A lone phenylalanine sits on a helix in this site on eukaryotic dynein light chain, a surface that also includes glutamates, isoleucines and a proline-rich N-terminal tail. The binder is a nanobody. Every structure and every effect on binding described here comes from computation, not from an experiment.

Target sequence: MTSPPPSKKVVIKASDIPEHMQQEAINVAISALEKHKILRDVAAFIKTEFDRKYSPTWHCVVGRSFGSYVTYETRRFTYFYVGPAAVLLFKAG

Starting nanobody: QLQLVESGGGLVQAGGSMRLSCAASRNIGSYEVGWHRQAPGKQRELVAKILSRYPNYADSVKGRFTISRDNTKNTVYLQMNSLKVEDTAVYYCAAFNYVNQERYWGQGTQVTVSS

Here is the predicted structure of the unmutated complex.
């Protein structure tokens, strides 16, 4: 094999967040999914990293399929997939 | 187009150290970057990769190898310590973008560890 198996694809579904923060959300989510088997732990990892780096209070939901409608701070919202995992990340409160 | 050029390979005695470099032709900050190796008669295998500040290593190199990147220089490094004869291989730099699924490879640099 001359290359590794295909990696999970990231698809951004909705984004109202600075580009550098969008990229950080993607990076943190990929790392969290590699480290944790339980989706609640994935969400906790992402939320905690964003609280630390960009100040509280962030909220994160990770799952396979869900609807959402949330009120968020302007320019502090992103919703994207990492493979089959949907990630909702936003700041409110 | 992203071009990757490896350097720093060569001959080193077992127990020694070597640092590989991979220069990218443009900004690679959004890429997962890493090193793979292929020994004679074997399949290419992942050695180390890094996404942002999150590195991952093959079990066979943990504690001996360190991957790092300098985005201001568009360069990725592999510090290889406590080298073993079984580390002998061609080492390839790779970059991967999760959004567009693009993957790029360098031409490889030979690392030979002599006993």
């Amino acid at each position: 094999m001359t290359s590794p198996p295909p990696s999970k694809k990231v698809v951004i579904k909705a984004s109202d967040i600075p580009e550098h923060m969008q990229q950080e959300a993607i990076n943190v989510a990929i790392s969290a999914l590699e480290k944790h088997k339980i989706l609640r732990d994935v969400a906790a990892f992402i939320k905690t990293e964003f609280d630390r780096k960009y100040s509280p209070t962030w909220h994160c939901v990770v799952g396979r399929s869900f609807g959402s409608y949330v009120t968020y701070e302007t320019r502090r919202f992103t919703y994207f997939y990492v493979g089959p995992a949907a990630v909702l990340l936003f700041k409110a409160g | 187009q992203l071009q990757l050029v490896e350097s720093g390979g060569g001959l080193v005695q077992a127990g020694g150290s070597m640092r590989l470099s991979c220069a990218a032709s443009r900004n690679i900050g959004s890429y997962e970057v890493g090193w793979h190796r292929q020994a004679p008669g074997k399949q290419r295998e992942l050695v180390a990769k890094i996404l942002s500040r999150y590195p991952n290593y093959a079990d066979s190199v943990k504690g001996r190898f360190t991957i790092s990147r300098d985005n201001t220089k568009n360069t990725v490094y592999l510090q290889m310590n406590s080298l073993k004869v079984e580390d002998t291989a061609v080492y390839y730099c790779a970059a991967f973008n999760y959004v567009n699924q693009e993957r790029y490879w360098g031409q490889g640099t030979q690392v030979t560890v002599s006993s």

Numbering is sequential along each chain and follows no antibody scheme. Residues belong to the binder unless marked as the target's. Each candidate is built from, and compared with, the baseline: the best design so far.

Problem. What follows from Leu51Phe in CDR2?

Solution. The predicted effect is strongly negative. Leu51 rests against target Asn27 and Ile30, and with phenylalanine no reliable complex emerges. The rigid ring may fit this helix face less well than leucine.

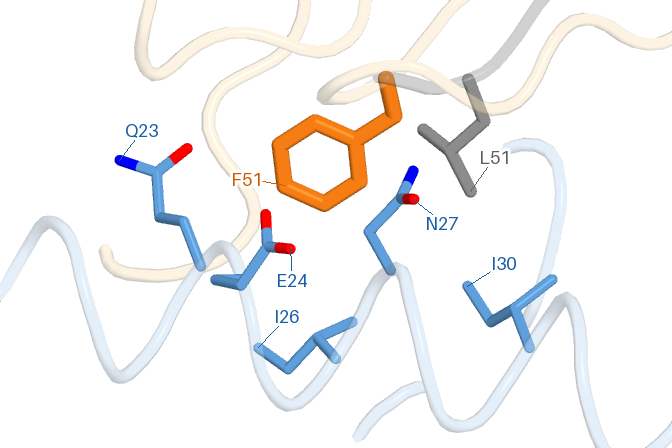
Leu51Phe near target Asn27 and Ile30, with the old side chain gray, the new one orange and target residues blue. These views use one predicted model apiece and draw its polar contacts as dashes; some don't hold up in repeat predictions, and the text doesn't count them.

Problem. How do Lys49Glu and Tyr54Asn in CDR2 fare with Phe96Ile in CDR3?

Solution. Predicted binding is greatly reduced, and the pose is uncertain. In the baseline, Lys49 forms a salt bridge with target Glu34, Tyr54 lies against target Ser31 and Phe45, and Phe96 meets target Ser7. Charge repulsion and the loss of two rings could both hurt, but their effects cannot be separated.

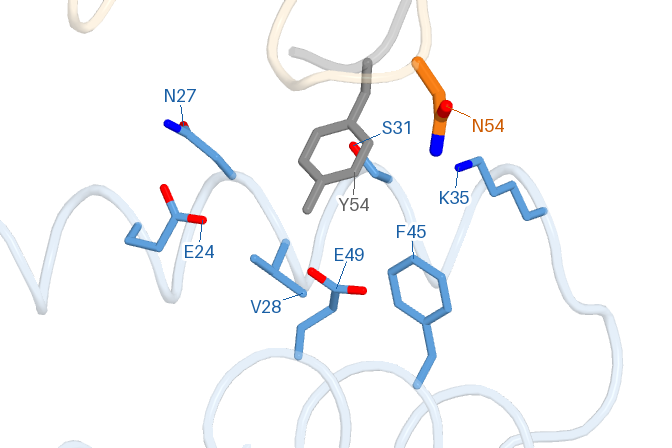
Tyr54Asn, laid onto the earlier pose, near target Ser31 and Phe45.

Problem. What does Arg53Tyr do in CDR2?

Solution. Predicted binding is essentially unchanged, so Arg53 stays. The arginine pairs with target Glu49 but also lies near the positive target Arg52, while tyrosine makes no lasting contact. Losing an attraction and a repulsion together may even out.

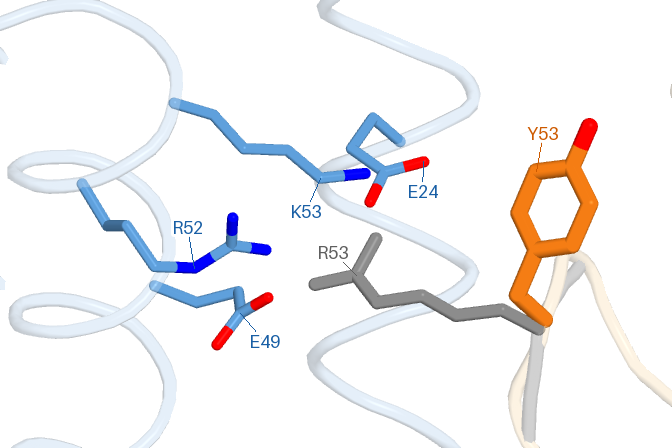
Arg53Tyr with target Glu49 and Arg52.

Problem. How does the design respond to Tyr98Ile in CDR3?

Solution. It is predicted to bind far more weakly. Tyr98 contacts both target Ser7 in the tail and target Ile30 on a helix, and the candidate cannot be placed reliably. Isoleucine, though hydrophobic, may be too short to span them.

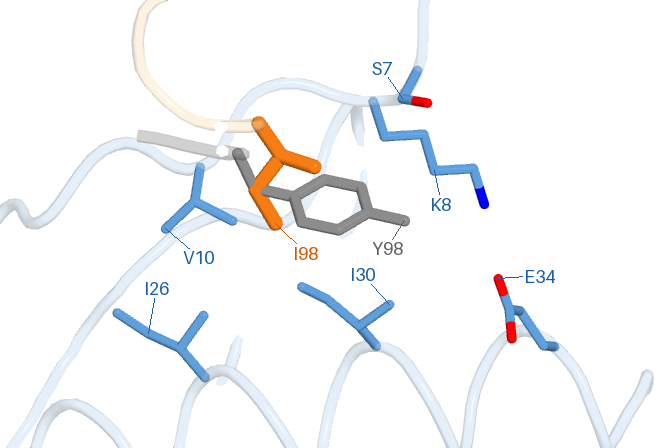
Tyr98Ile, laid onto the earlier pose, near target Ser7 and Ile30.

Problem. What comes of Arg103Lys in CDR3?

Solution. The predicted effect is neutral, and the baseline stands. Arginine leans on target Pro4, whereas lysine only grazes target Ser3, suggesting that the proline contact contributes little.

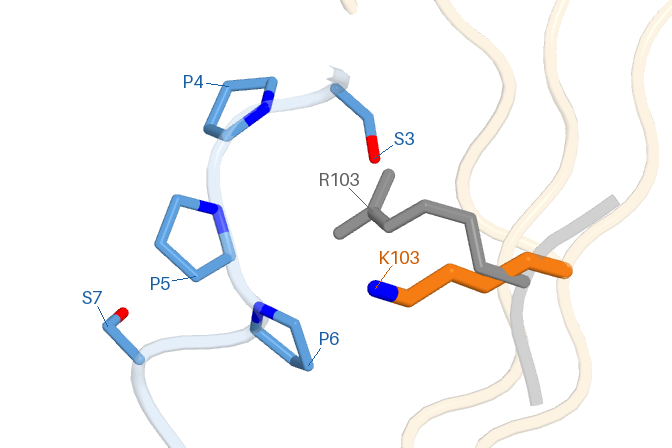
Arg103Lys with target Ser3 and Pro4.

Problem. What happens when CDR3 takes Phe96Ser, Tyr98Arg and Arg103Asn together?

Solution. The modelled interface deteriorates. Arg98 keeps the tyrosine's contacts, adds packing and a backbone hydrogen bond with target Val10, and forms a salt bridge with target Glu34. Positions 96 and 103, however, let go of target Ser7 and Pro4. The new contacts apparently fail to repay the combined losses.

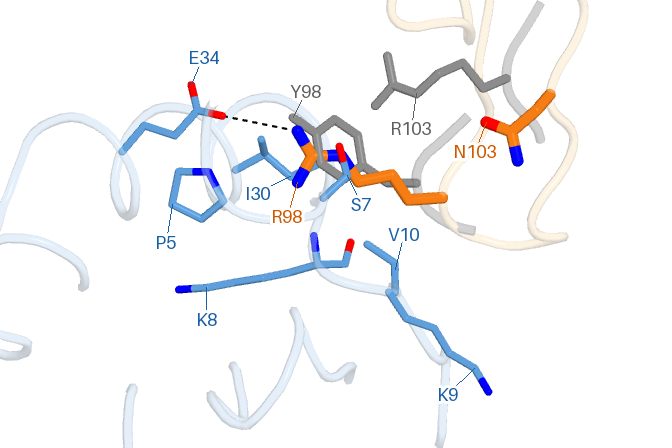
Tyr98Arg and Arg103Asn with target Ser7, Val10, Ile30 and Glu34.

Problem. How does Ser30Ala in CDR1 combine with Tyr54Arg and Tyr98Arg?

Solution. The trio is predicted to weaken binding greatly. It alters the residue touching target Gln23 and trades two interface rings for positive charges. Without a dependable pose, no single cause can be identified.

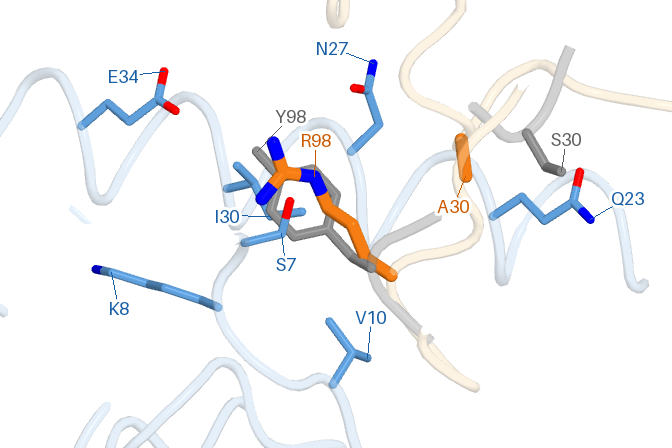
Tyr98Arg and Ser30Ala with target Ser7, Gln23 and Ile30.

Problem. What does Tyr54Arg do alone?

Solution. Predicted binding is reduced. Position 54 leaves target Ser31 and Phe45 for a salt bridge with target Glu34, and the pose shifts. Glu32 and His36 gain contacts with the target's tail, but Lys49 and Asn56 lose their bonds to target Glu34. The new bridge seems merely to replace existing bonds, at the cost of aromatic packing.

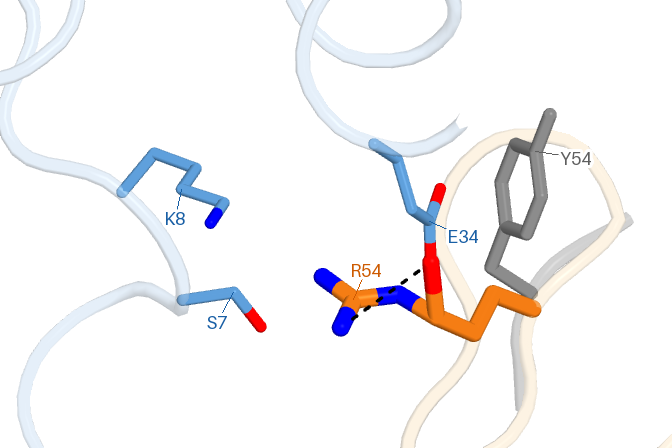
Tyr54Arg, with the old binder laid onto the new pose, near target Ser7, Lys8 and Glu34.

Problem. What is the effect of Tyr98Ser?

Solution. The predicted effect is strongly negative, with no trustworthy pose. Serine keeps a hydroxyl but presumably lacks the reach to cover target Ser7 and Ile30.

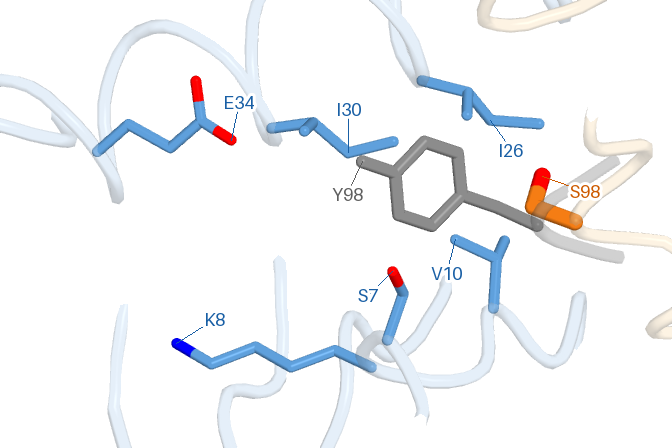
Tyr98Ser, laid onto the earlier pose, near target Ser7 and Ile30.

Problem. How does Ser30Arg fare in CDR1?

Solution. This candidate is predicted to bind more tightly and becomes the baseline. Serine sits against target Gln23, which arginine only brushes, so the local contacts do not explain the gain.

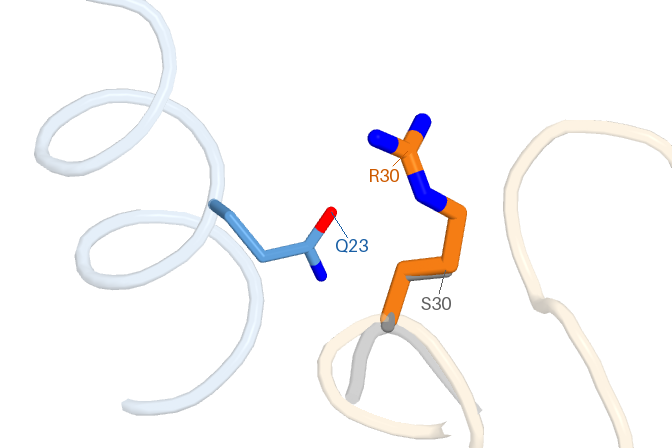
Ser30Arg with target Gln23.

Problem. With Arg30 in place, what does Tyr98Gly do?

Solution. Predicted binding is greatly reduced. In this baseline, Tyr98 lies against target Val10 and Ile30 and shares a backbone hydrogen bond with the valine. Glycine yields no reliable pose, plausibly because it removes the packing surface and loosens the loop.

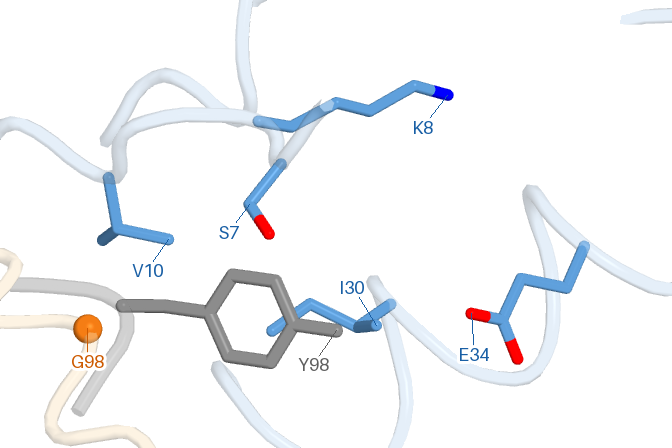
Tyr98Gly, laid onto the earlier pose, near target Val10 and Ile30.

Problem. What results from Asn56Ser in CDR2 with Val99Ile and Arg103Gly in CDR3?

Solution. The modelled interface improves, and all three substitutions carry forward. The pose shifts, taking position 99 from target Val10 to target Glu19, Gln22 and Gln23. Position 103 gives up a hydrogen bond to target Ser7 and just skims the tail, while position 56 still scarcely reaches target Glu34.

Elsewhere, Glu32 moves away from the like charge of target Glu34 and hydrogen-bonds to target Ser7, and Ala94 meets target Pro4. Tyr54 and Phe96 lose contact with target Val28 and Ser7, respectively. The new seating may explain the gain, but this candidate isolates no substitution.

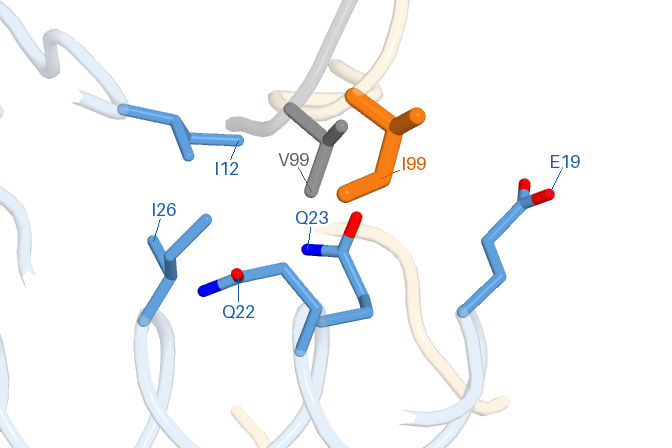
Val99Ile, with the old binder laid onto the new pose, near target Glu19, Gln22 and Gln23.

Problem. How do Arg30Asn and Glu32Pro in CDR1 fare with Leu51Phe?

Solution. They are predicted to weaken binding. Asn30 retains the contacts with target His20, Gln23 and Asn27, and Phe51 adds target Ser7 to leucine's partners. Pro32 rests on target Asn27 but loses the glutamate's hydrogen bonds to target Ser7. That loss or the bulkier Phe51 may outweigh gains elsewhere, including backbone hydrogen bonds from CDR3 to target Gln23.

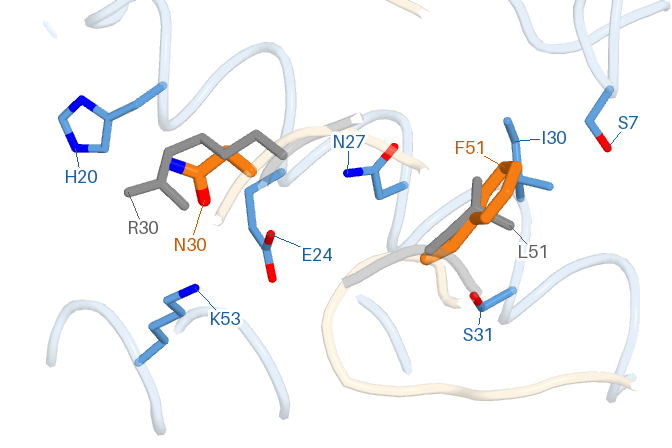
Arg30Asn and Leu51Phe with target Ser7, His20, Asn27 and Ile30.

Problem. What do Arg30Ser, Tyr54His and Gly103Glu, one in each CDR, do together?

Solution. The modelled interface deteriorates sharply. Ser30 loses target His20, His54 keeps target Ser31 and Phe45 but loses target Glu49, and Glu103 only grazes target Thr2. The pose shifts, pulling Glu32 off target Ser7 and back toward target Glu34. Together, the substitutions appear to undo earlier gains.

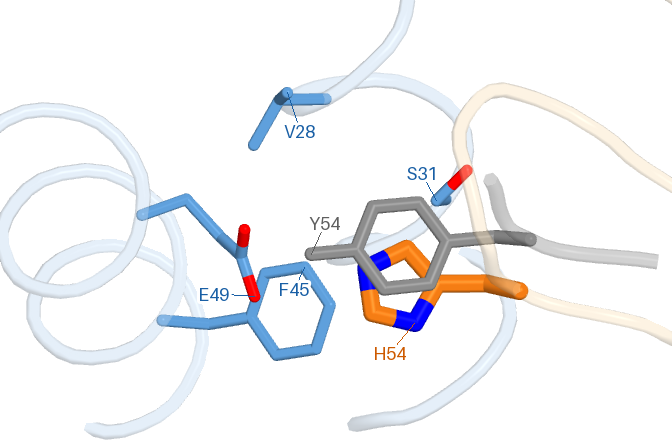
Tyr54His with target Ser31, Phe45 and Glu49.

Problem. What comes of Tyr54Phe?

Solution. Predicted binding is improved, and Phe54 joins the baseline. Removing the hydroxyl costs a hydrogen bond to target Glu49, yet the ring still lies against target Ser31, Phe45 and Glu49 and now reaches target Lys35. This patch seems to reward nonpolar packing, and the hydrogen bond may not repay the cost of stripping water from the hydroxyl.

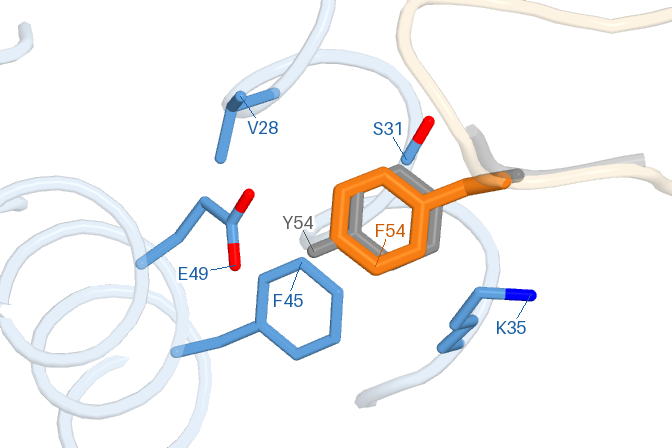
Tyr54Phe with target Ser31, Lys35, Phe45 and Glu49.

Problem. What does Pro55Thr do next door in CDR2?

Solution. The predicted effect is negative. Proline makes only glancing contact with target Lys35, and threonine has no stable partner, so contacts explain little. Proline's rigidity may help position Phe54.

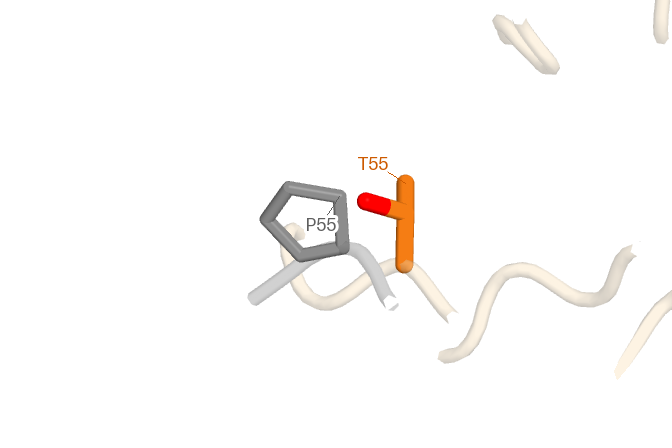
Pro55Thr, with no target residue close enough to be drawn.

Problem. How does the design respond to Ile99Val in CDR3?

Solution. Predicted binding is about the same, so Ile99 stays. Valine meets the same target Glu19, Gln22 and Gln23, and framework Trp105 gains contact with target Pro5. This suggests that the earlier triple substitution owes its gain more to Asn56Ser, Arg103Gly or both.

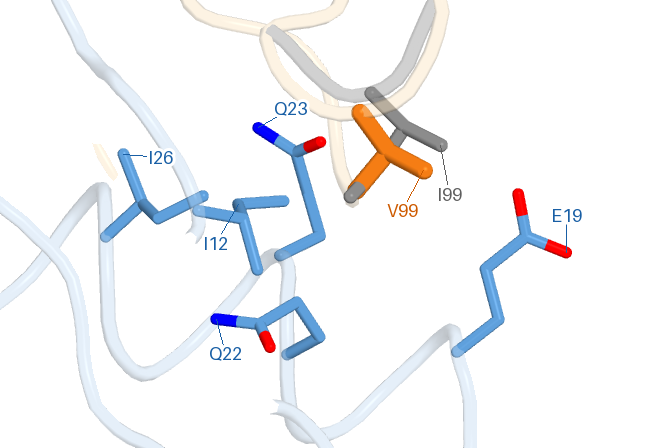
Ile99Val with target Glu19, Gln22 and Gln23.

The best design overall carries Ser30Arg, Tyr54Phe, Asn56Ser, Val99Ile and Arg103Gly. It is predicted to bind far more tightly than the starting nanobody, and its interface is modelled with confidence.

Final sequence: QLQLVESGGGLVQAGGSMRLSCAASRNIGRYEVGWHRQAPGKQRELVAKILSRFPSYADSVKGRFTISRDNTKNTVYLQMNSLKVEDTAVYYCAAFNYINQEGYWGQGTQVTVSS

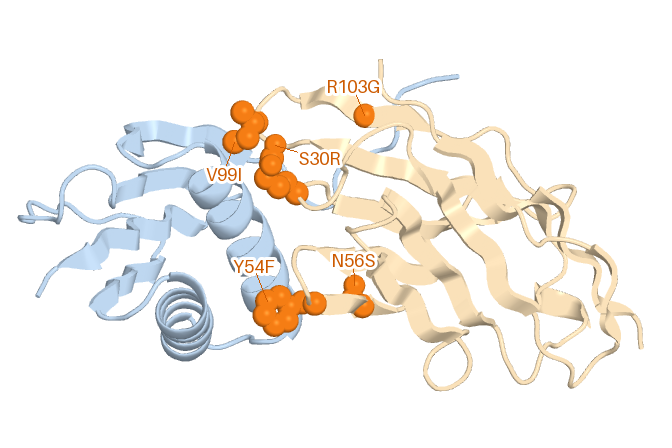
The whole final complex, with the target pale blue, the binder pale orange and side chains that differ from the start as orange spheres.

Against this target, the predictions favor two aromatic anchors: Tyr98, spanning target Pro6, Val10, Ile26 and Ile30 while hydrogen-bonding to the tail's backbone, and Phe54, beside target Phe45. They also favor a medium-sized leucine at 51, arginine at 30 near target His20 and Gln23, and proline at 55. In the preferred pose, Lys49 pairs with target Glu34, Glu32 hydrogen-bonds to target Ser7, and Ala94, Phe96 and Trp105 hold the proline-rich tail. Small residues at 56 and 103 accompany that pose, though their separate contributions are unknown. Position 99 accepts valine or isoleucine, and position 53 tolerates tyrosine.

The predictions argue against shrinking Tyr98, putting phenylalanine at 51 or placing arginine at 54. They also caution against trading a well-seated ring for a salt bridge to target Glu34, since both candidates seen to make that trade are predicted to bind more weakly.